# Substitutions in a minibinder for an actinomycete ATP-binding protein

The target was an ATP-binding protein from Actinomycetes.

Target sequence: MADEHGRPETLGRPERSVEIRVAARLENLAVVRTLVAAVAAFEDLDFDVVADLRLAVDEACTALIRAAVPDSSLRLIVDPRDESVVITASTRCTDAAVVEPGSFSWHVLSSLTDEVKTFTDGDGPDAGQVHGITLTTRRASLLR

Starting minibinder sequence: MKKSSFSELIKDFYKFLEKMRETGDKDKAFKEFLENNPLISKEELRKLFHRFPYEIQKVYYELQ

Co-folded model of the target and the binder:
């Protein structure tokens, strides 16, 4: 006798992250803002968290776009986790550092988020390496 | 040292914006702002950045 299983939601748990790629141009920040707003709505994030993330993501993406090589793509990943939201932005840039500790941009990002990390793809050739910024903000849902 | 009021922080932030516009060097201009306001908190910085979104993220002046 075959028992009926529970609801089909038992299929492999989907990743909740969302990724987009847009041309690394300032006019495409409108698309970036729309993605952040959509994920914030799905995750029912607090208004203050959303306001901080919007401004932080704008600053991070602007810094990357200004350093981007011609015709590069901006990659944005929004990853809502159980206790935090992690956002990663990256593009192919010149050799210049994008956001160094102590820079103006670093202070903006650090005041608006709980953690700021930068990275480069270190295995690539010298010209046009990928630079990225990872922002982490804790959720305000600590009580059960 | 005396802790600046938020109104005083806003006045100093306008000086930072003017210096940034004049020199094109926002990192140096902001370092001076922080040196003039050593007791500024993260929350006060957060409030300043929310008050001036166009000046810090969408560059208002023309390209160099």
């Amino acid at each position: 006798m075959a028992d009926e299983h529970g609801r089909p939601e038992t299929l492999g748990r989907p990743e909740r992250s969302v990724e987009i790629r847009v041309a690394a141009r300032l006019e495409n920040l409108a698309v970036v803002r729309t993605l952040v707003a959509a994920v914030a709505a799905f995750e029912d994030l607090d208004f203050d968290v959303v306001a901080d993330l919007r401004l932080a993501v704008d600053e991070a993406c602007t810094a990357l776009i200004r350093a981007a090589v011609p015709d590069s793509s901006l990659r944005l990943i929004v990853d809502p986790r159980d206790e935090s939201v992690v956002i990663t932005a990256s593009t192919r840039c010149t050799d210049a550092a994008v956001v160094e500790p102590g820079s103006f941009s670093w202070h903006v990002l650090s005041s608006l988020t709980d953690e700021v990390k930068t990275f480069t793809d270190g295995d690539g050739p010298d010209a046009g390496q990928v630079h990225g910024i990872t922002l982490t903000t804790r959720r305000a849902s600590l009580l059960r | 040292m005396k802790k600046s009021s938020f109104s005083e922080l806003i006045k100093d932030f306008y000086k930072f914006l003017e210096k940034m516009r004049e020199t094109g060097d926002k990192d140096k201009a902001f370092k001076e702002f922080l040196e003039n306001n050593p007791l500024i908190s993260k929350e006060e910085l957060r409030k300043l950045f929310h008050r001036f979104p166009y000046e810090i993220q969408k560059v208002y002046y023309e390209l160099q």

All structures were modeled, and the effects on binding are estimates drawn from them that have not been tested by experiment.

## Asp27Met

Asp27, in the binder's second helix, rested against target Ser103 and hydrogen-bonded to the backbone of target Phe104. With methionine in its place, predicted affinity was much lower, and the mutant could not be placed reliably on the target. Methionine cannot reproduce a carboxylate's hydrogen bonding, so the substitution probably removed a polar anchor.

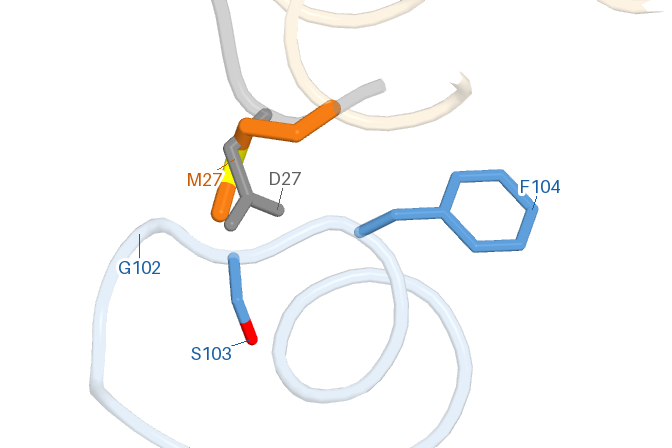
Asp27Met near target Gly102, Ser103 and Phe104, with the old side chain in gray, the new one in orange and target residues in blue. These views use one predicted model apiece and draw its polar contacts as dashes; the description keeps to bonds found in a majority of the models.

## Arg46Met

In the binder's third helix, Arg46 lay against target Asp52 and formed a salt bridge with it. Substituting methionine gave a far lower predicted affinity. No dependable binding arrangement emerged. Methionine is long and flexible but uncharged, which suggests that the ion pair mattered more than the space filled.

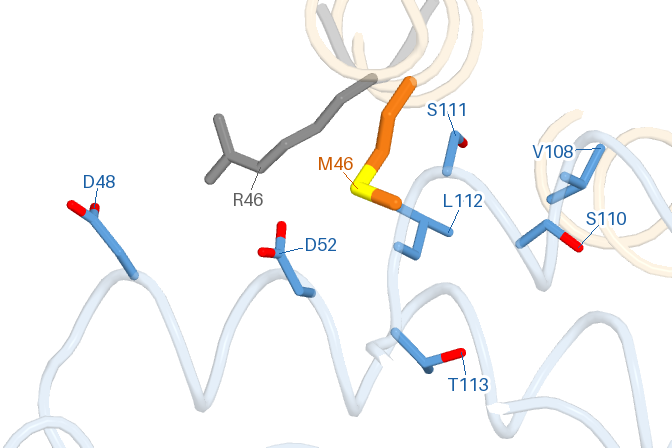
Arg46Met laid onto the earlier design's pose, near target Asp48, Asp52, Ser111 and Leu112.

## Phe49Ala

Phe49, one turn along the same helix, contacted target Phe104, His107, Val108 and Ser111. The alanine mutant had a lower predicted affinity. Ala49 touched only target Leu112, with which binder His50 lost contact. A methyl group presumably could not cover the surface that the ring had buried.

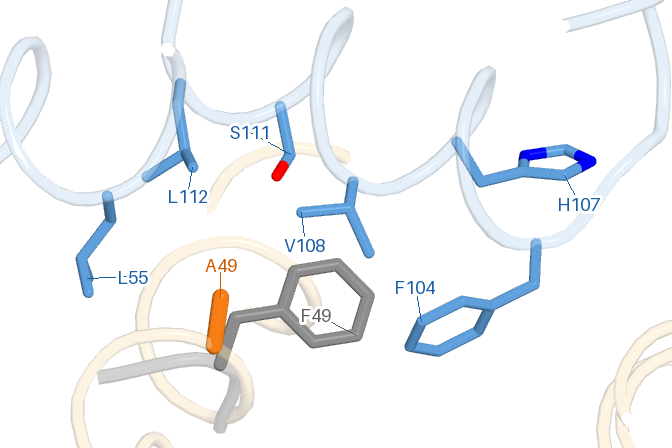
Phe49Ala with target Phe104, His107, Val108, Ser111 and Leu112.

## Phe30Val

Binder Phe30, in the second helix, sat against the rings of target Phe104 and His107. Predicted affinity fell sharply when it became valine, and the position of the binder was left uncertain. Although hydrophobic, valine lacks the flat face that probably suited these two rings.

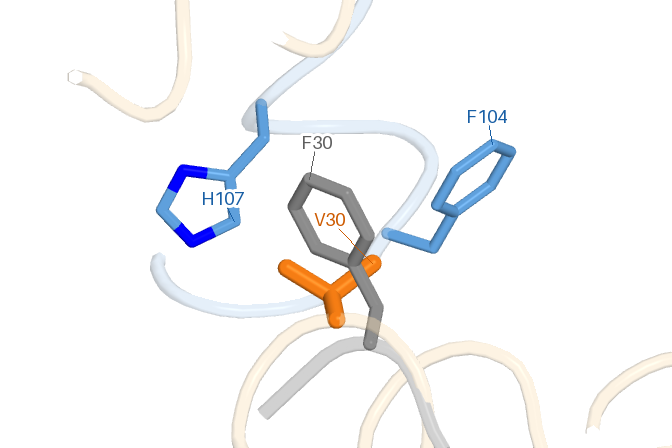
Phe30Val laid onto the earlier design's pose, beside target Phe104 and His107.

## Gln57Val

Gln57, in the binder's third helix, only grazed target Asp58. Valine here left predicted affinity essentially unchanged. It made no lasting contact with the target, so the glutamine had apparently contributed little. The starting sequence remained the best design so far.

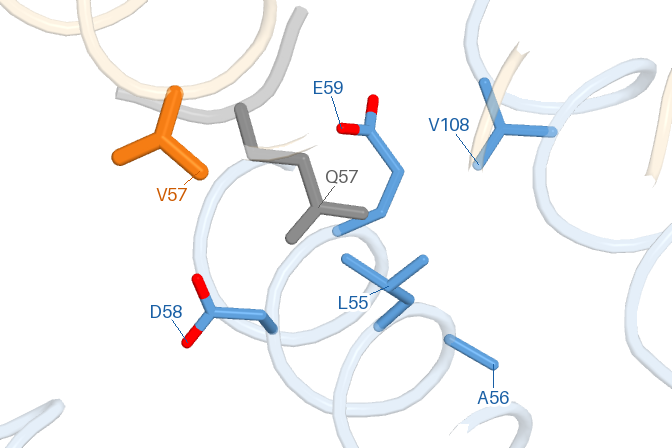
Gln57Val near target Leu55, Asp58 and Glu59.

## Ile56Met

The neighboring binder residue, Ile56, leaned on target Phe104. With methionine, predicted affinity was about the same. Met56 met the same ring, suggesting that either a branched or an unbranched hydrophobic side chain could serve. The substitution was not retained.

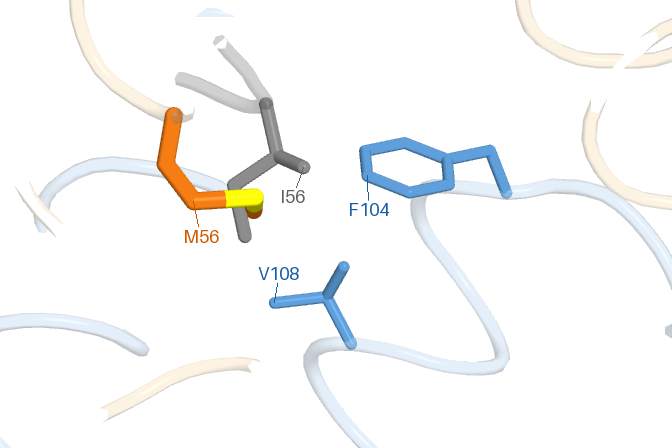
Ile56Met beside target Phe104 and Val108.

## Phe49Ser

Serine replaced binder Phe49, the ring spanning target Phe104, His107, Val108 and Ser111. The result was a lower predicted affinity. Like alanine, serine reached only target Leu112, which binder His50 no longer touched. Binder Phe13 gained contact with target Phe104, and binder Lys26 formed a salt bridge with target Glu59 and a hydrogen bond to target Ser105. These additions apparently did not make up for the missing ring.

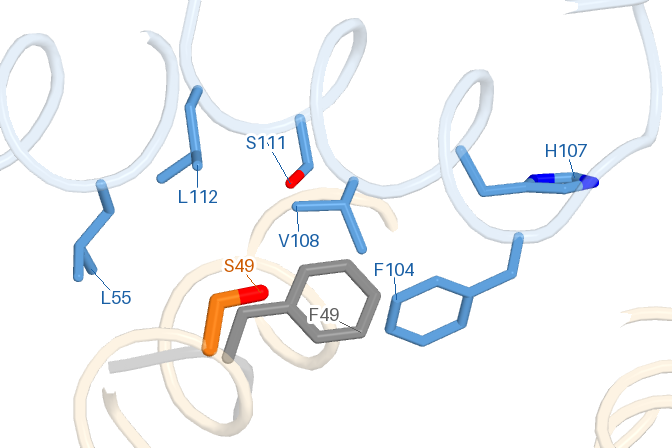
Ser49 in place of Phe49, with target Phe104, His107, Val108, Ser111 and Leu112.

## Phe30Ser

Binder Phe30, which touched target Phe104 and His107, was also changed to serine. Predicted affinity was lower. Ser30 kept only the Phe104 contact, binder Asp27 lost its hold on target Ser103 and Phe104, and binder Phe49 left target Ser111. Meanwhile, binder Phe33 reached target Phe104, and binder Lys26 bonded to target Glu59 and Ser105. This rearrangement may have cushioned the loss, which was smaller than with valine.

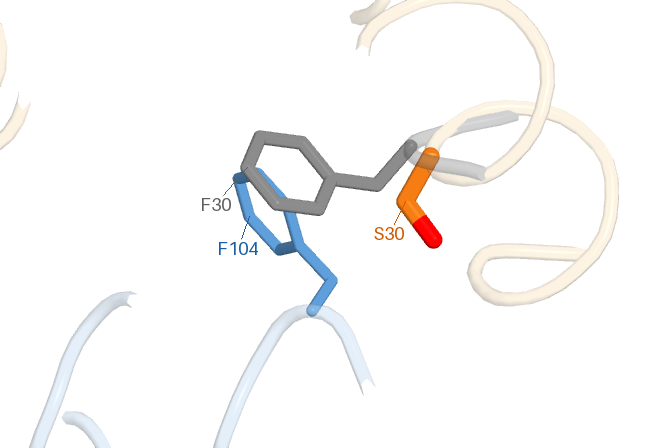
Phe30Ser beside target Phe104, with the old binder laid onto the new pose.

## Gln57Arg

Arginine was placed at binder position 57, where glutamine had made marginal contact with target Asp58. This mutant had a higher predicted affinity and became the best design so far. Arg57 formed a salt bridge with Asp58, and the backbone of binder Tyr60 gained a hydrogen bond to target Arg66, although binder His50 lost contact with target Leu112. Since valine had made no difference, the benefit probably came from bringing a positive charge to the carboxylate.

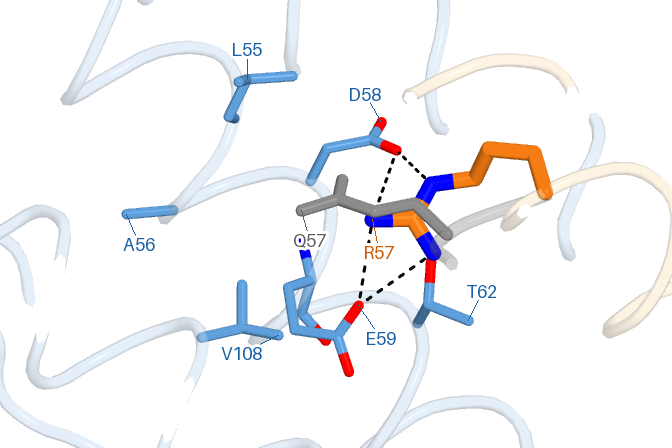
Gln57Arg near target Leu55, Asp58, Glu59 and Thr62.

## Leu45Ile

In the design carrying Arg57, Leu45 of the third helix brushed target Ser111. Exchanging it for isoleucine lowered predicted affinity. Ile45 sat more firmly against Ser111, but binder Lys42 lost its hydrogen bond to the backbone of target Thr113, and binder Phe49 separated from target His107 and Ser111. Branching close to the backbone may have disturbed neighbors that mattered more than the contact gained.

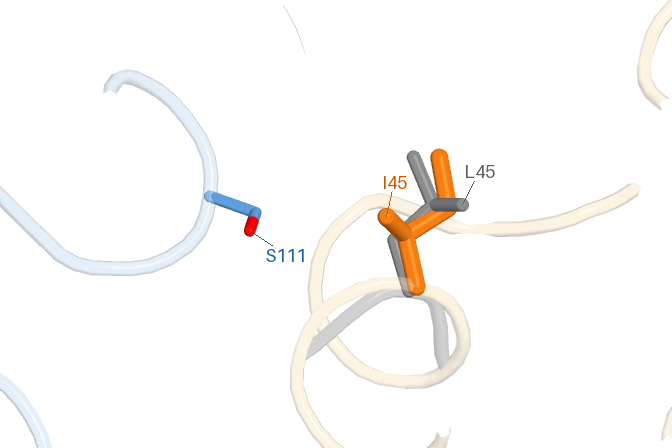
Leu45Ile beside target Ser111.

## Phe30Leu

Leucine was substituted for binder Phe30, against target Phe104 and His107, in the Arg57 design. Predicted affinity was lower than that of the best design so far. Leu30 still touched both rings, while binder Leu45 and His50 gained contacts with target Ser111 and Leu112, respectively. The contacts alone did not explain the decline, though an aliphatic side chain may have fitted the rings less well.

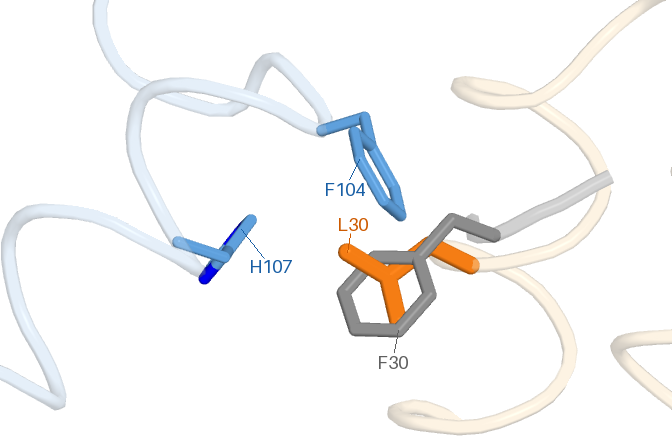
Phe30Leu with target Phe104 and His107.

## Phe30Tyr

Tyrosine added a hydroxyl group to the binder ring that contacted target Phe104 and His107. For this mutant, predicted affinity was lower. Tyr30 kept both contacts, reached target Ser103 and hydrogen-bonded to His107, and binder His50 settled against target Asp52. However, binder Lys42 lost its bond to the backbone of target Thr113. Accommodating the hydroxyl may have shifted the binder at the expense of that interaction.

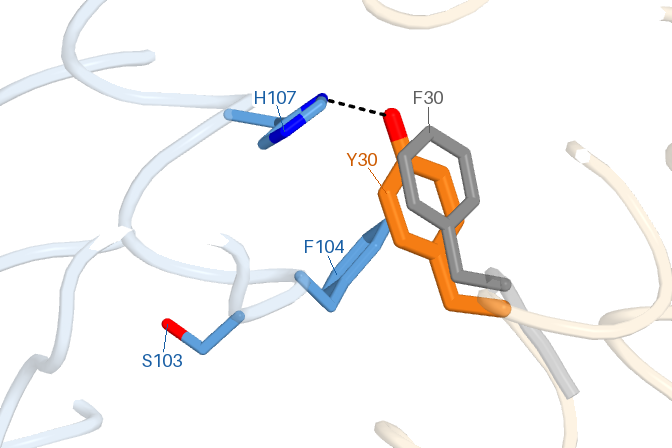
Phe30Tyr with target Ser103, Phe104 and His107.

## Phe30His

Histidine put a smaller, more polar ring in place of binder Phe30, next to target Phe104 and His107. A large drop in predicted affinity followed, and modeling gave no trustworthy complex. Together with the tyrosine result, this suggested that aromaticity was insufficient and that the site favored a nonpolar ring.

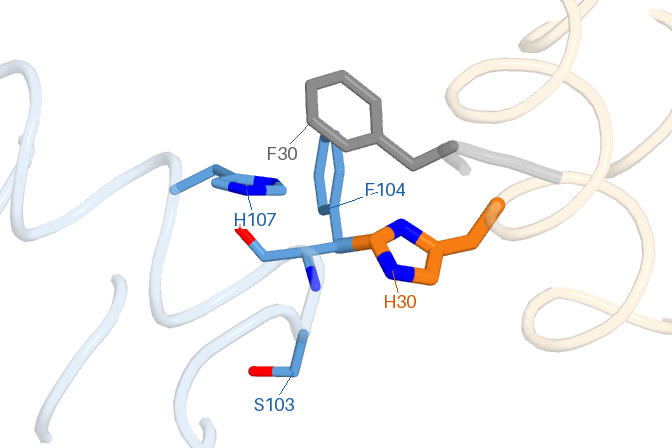
Phe30His near target Ser103, Phe104 and His107.

## Lys42Arg

Lys42, in the binder's third helix, lay against target Ser111 and hydrogen-bonded to the backbone of target Thr113. With arginine, predicted affinity was higher, and the substitution joined Arg57 in the best design so far. Arg42 kept both interactions and added hydrogen bonds to the backbones of target Ser110 and Ser111. Carbonyl groups at the end of a helix lack their usual partners, and the broad guanidinium group could probably satisfy them more fully than lysine's amine.

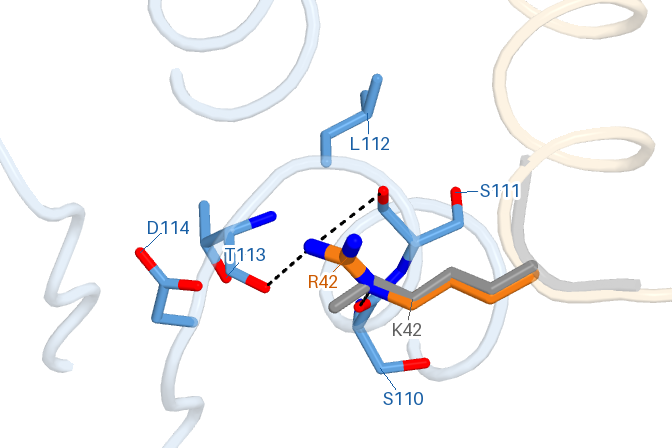
Lys42Arg beside target Ser110, Ser111, Leu112, Thr113 and Asp114.

## Tyr61Arg

Toward the end of the binder's third helix, Tyr61 rested on target Leu26. Replacing it with arginine raised predicted affinity, and Arg61 was carried forward with Arg42 and Arg57. The new side chain scarcely reached Leu26, so direct contacts did not account for the gain. A long, charged residue may simply have suited this peripheral position.

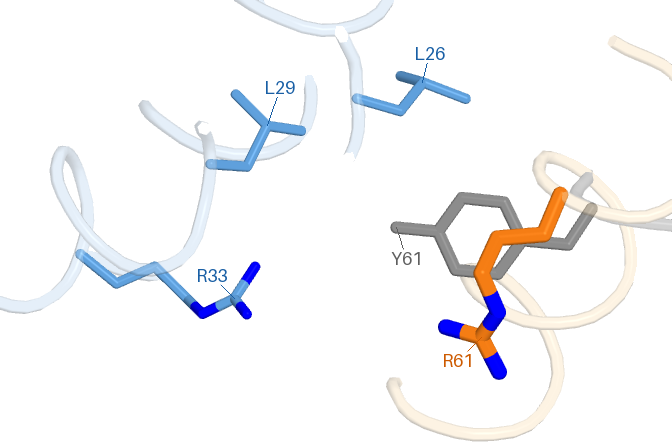
Tyr61Arg near target Leu26, Leu29 and Arg33.

## Phe30Leu with Arg42, Arg57 and Arg61

Leucine again replaced binder Phe30 against target Phe104 and His107, now with all three new arginines present. Predicted affinity was much lower than that of the best design so far. Leu30 retained both contacts, but binder Phe49 lost target Ser111. So small a change did not fully explain the drop, although the preference for phenylalanine held in both backgrounds.

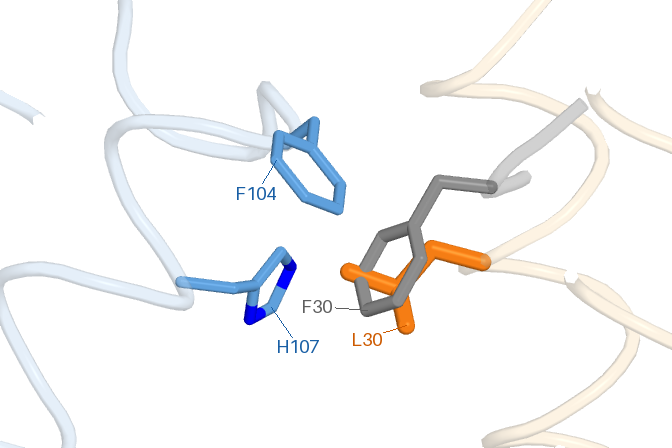
Leu30 in place of Phe30, beside target Phe104 and His107.

## Arg61Lys

Binder Arg61, in slight contact with target Leu26, was changed to lysine. There was no appreciable difference in predicted affinity, and arginine was kept. Lys61 had no steady partner on the target, which suggested that the earlier gain depended on positive charge or on removing tyrosine rather than on a specific arginine contact.

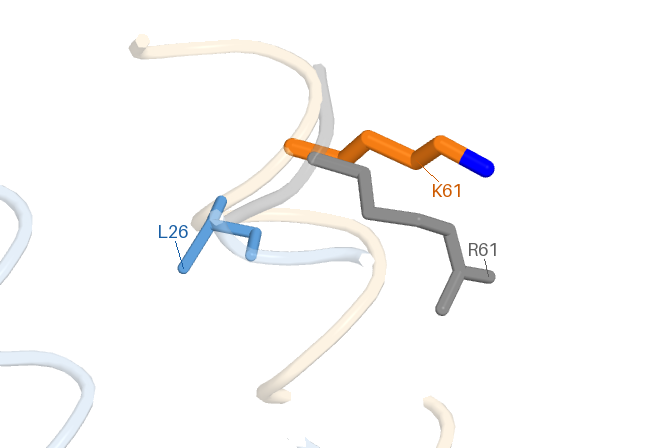
Arg61Lys near target Leu26.

## The final design and the preferences of the target

The best design overall combined Lys42Arg, Gln57Arg and Tyr61Arg. Its predicted affinity was much higher than that of the starting design, and its interface was modeled with confidence.

Final sequence: MKKSSFSELIKDFYKFLEKMRETGDKDKAFKEFLENNPLISREELRKLFHRFPYEIRKVYRELQ

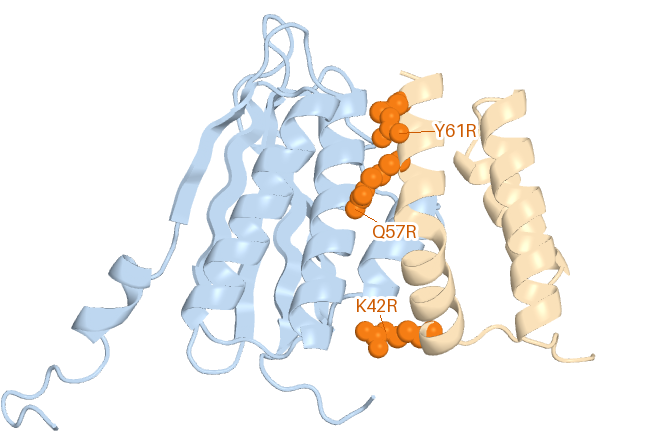
The final complex, with the target in pale blue, the binder in pale orange and the side chains that differ from the start as orange spheres.

The predictions favored a hydrophobic core around target Phe104 and His107, carried by binder Phe30 and Phe49. Phenylalanine outperformed every alternative tried at either position. Binder Phe16, Leu34 and Ile56 completed this patch, and position 56 accepted methionine as well.

Around the core, the models favored specific polar partners: binder Asp27 for the backbone of target Phe104, binder Arg46 for target Asp52, binder Arg57 for target Asp58, and binder Arg42 for the backbone of target Ser110, Ser111 and Thr113. Arg46 and Arg57 were accommodated despite lying near the like charges of target Arg144 and Arg33, respectively. At binder position 61, arginine was preferred to tyrosine, and lysine served about equally well.

The changes to avoid, according to the predictions, were shrinking either core phenylalanine, adding polarity at position 30, replacing Asp27 or Arg46 with a nonpolar residue such as methionine, and introducing isoleucine at position 45. New contacts were no guarantee of higher predicted affinity, particularly when established ones were lost.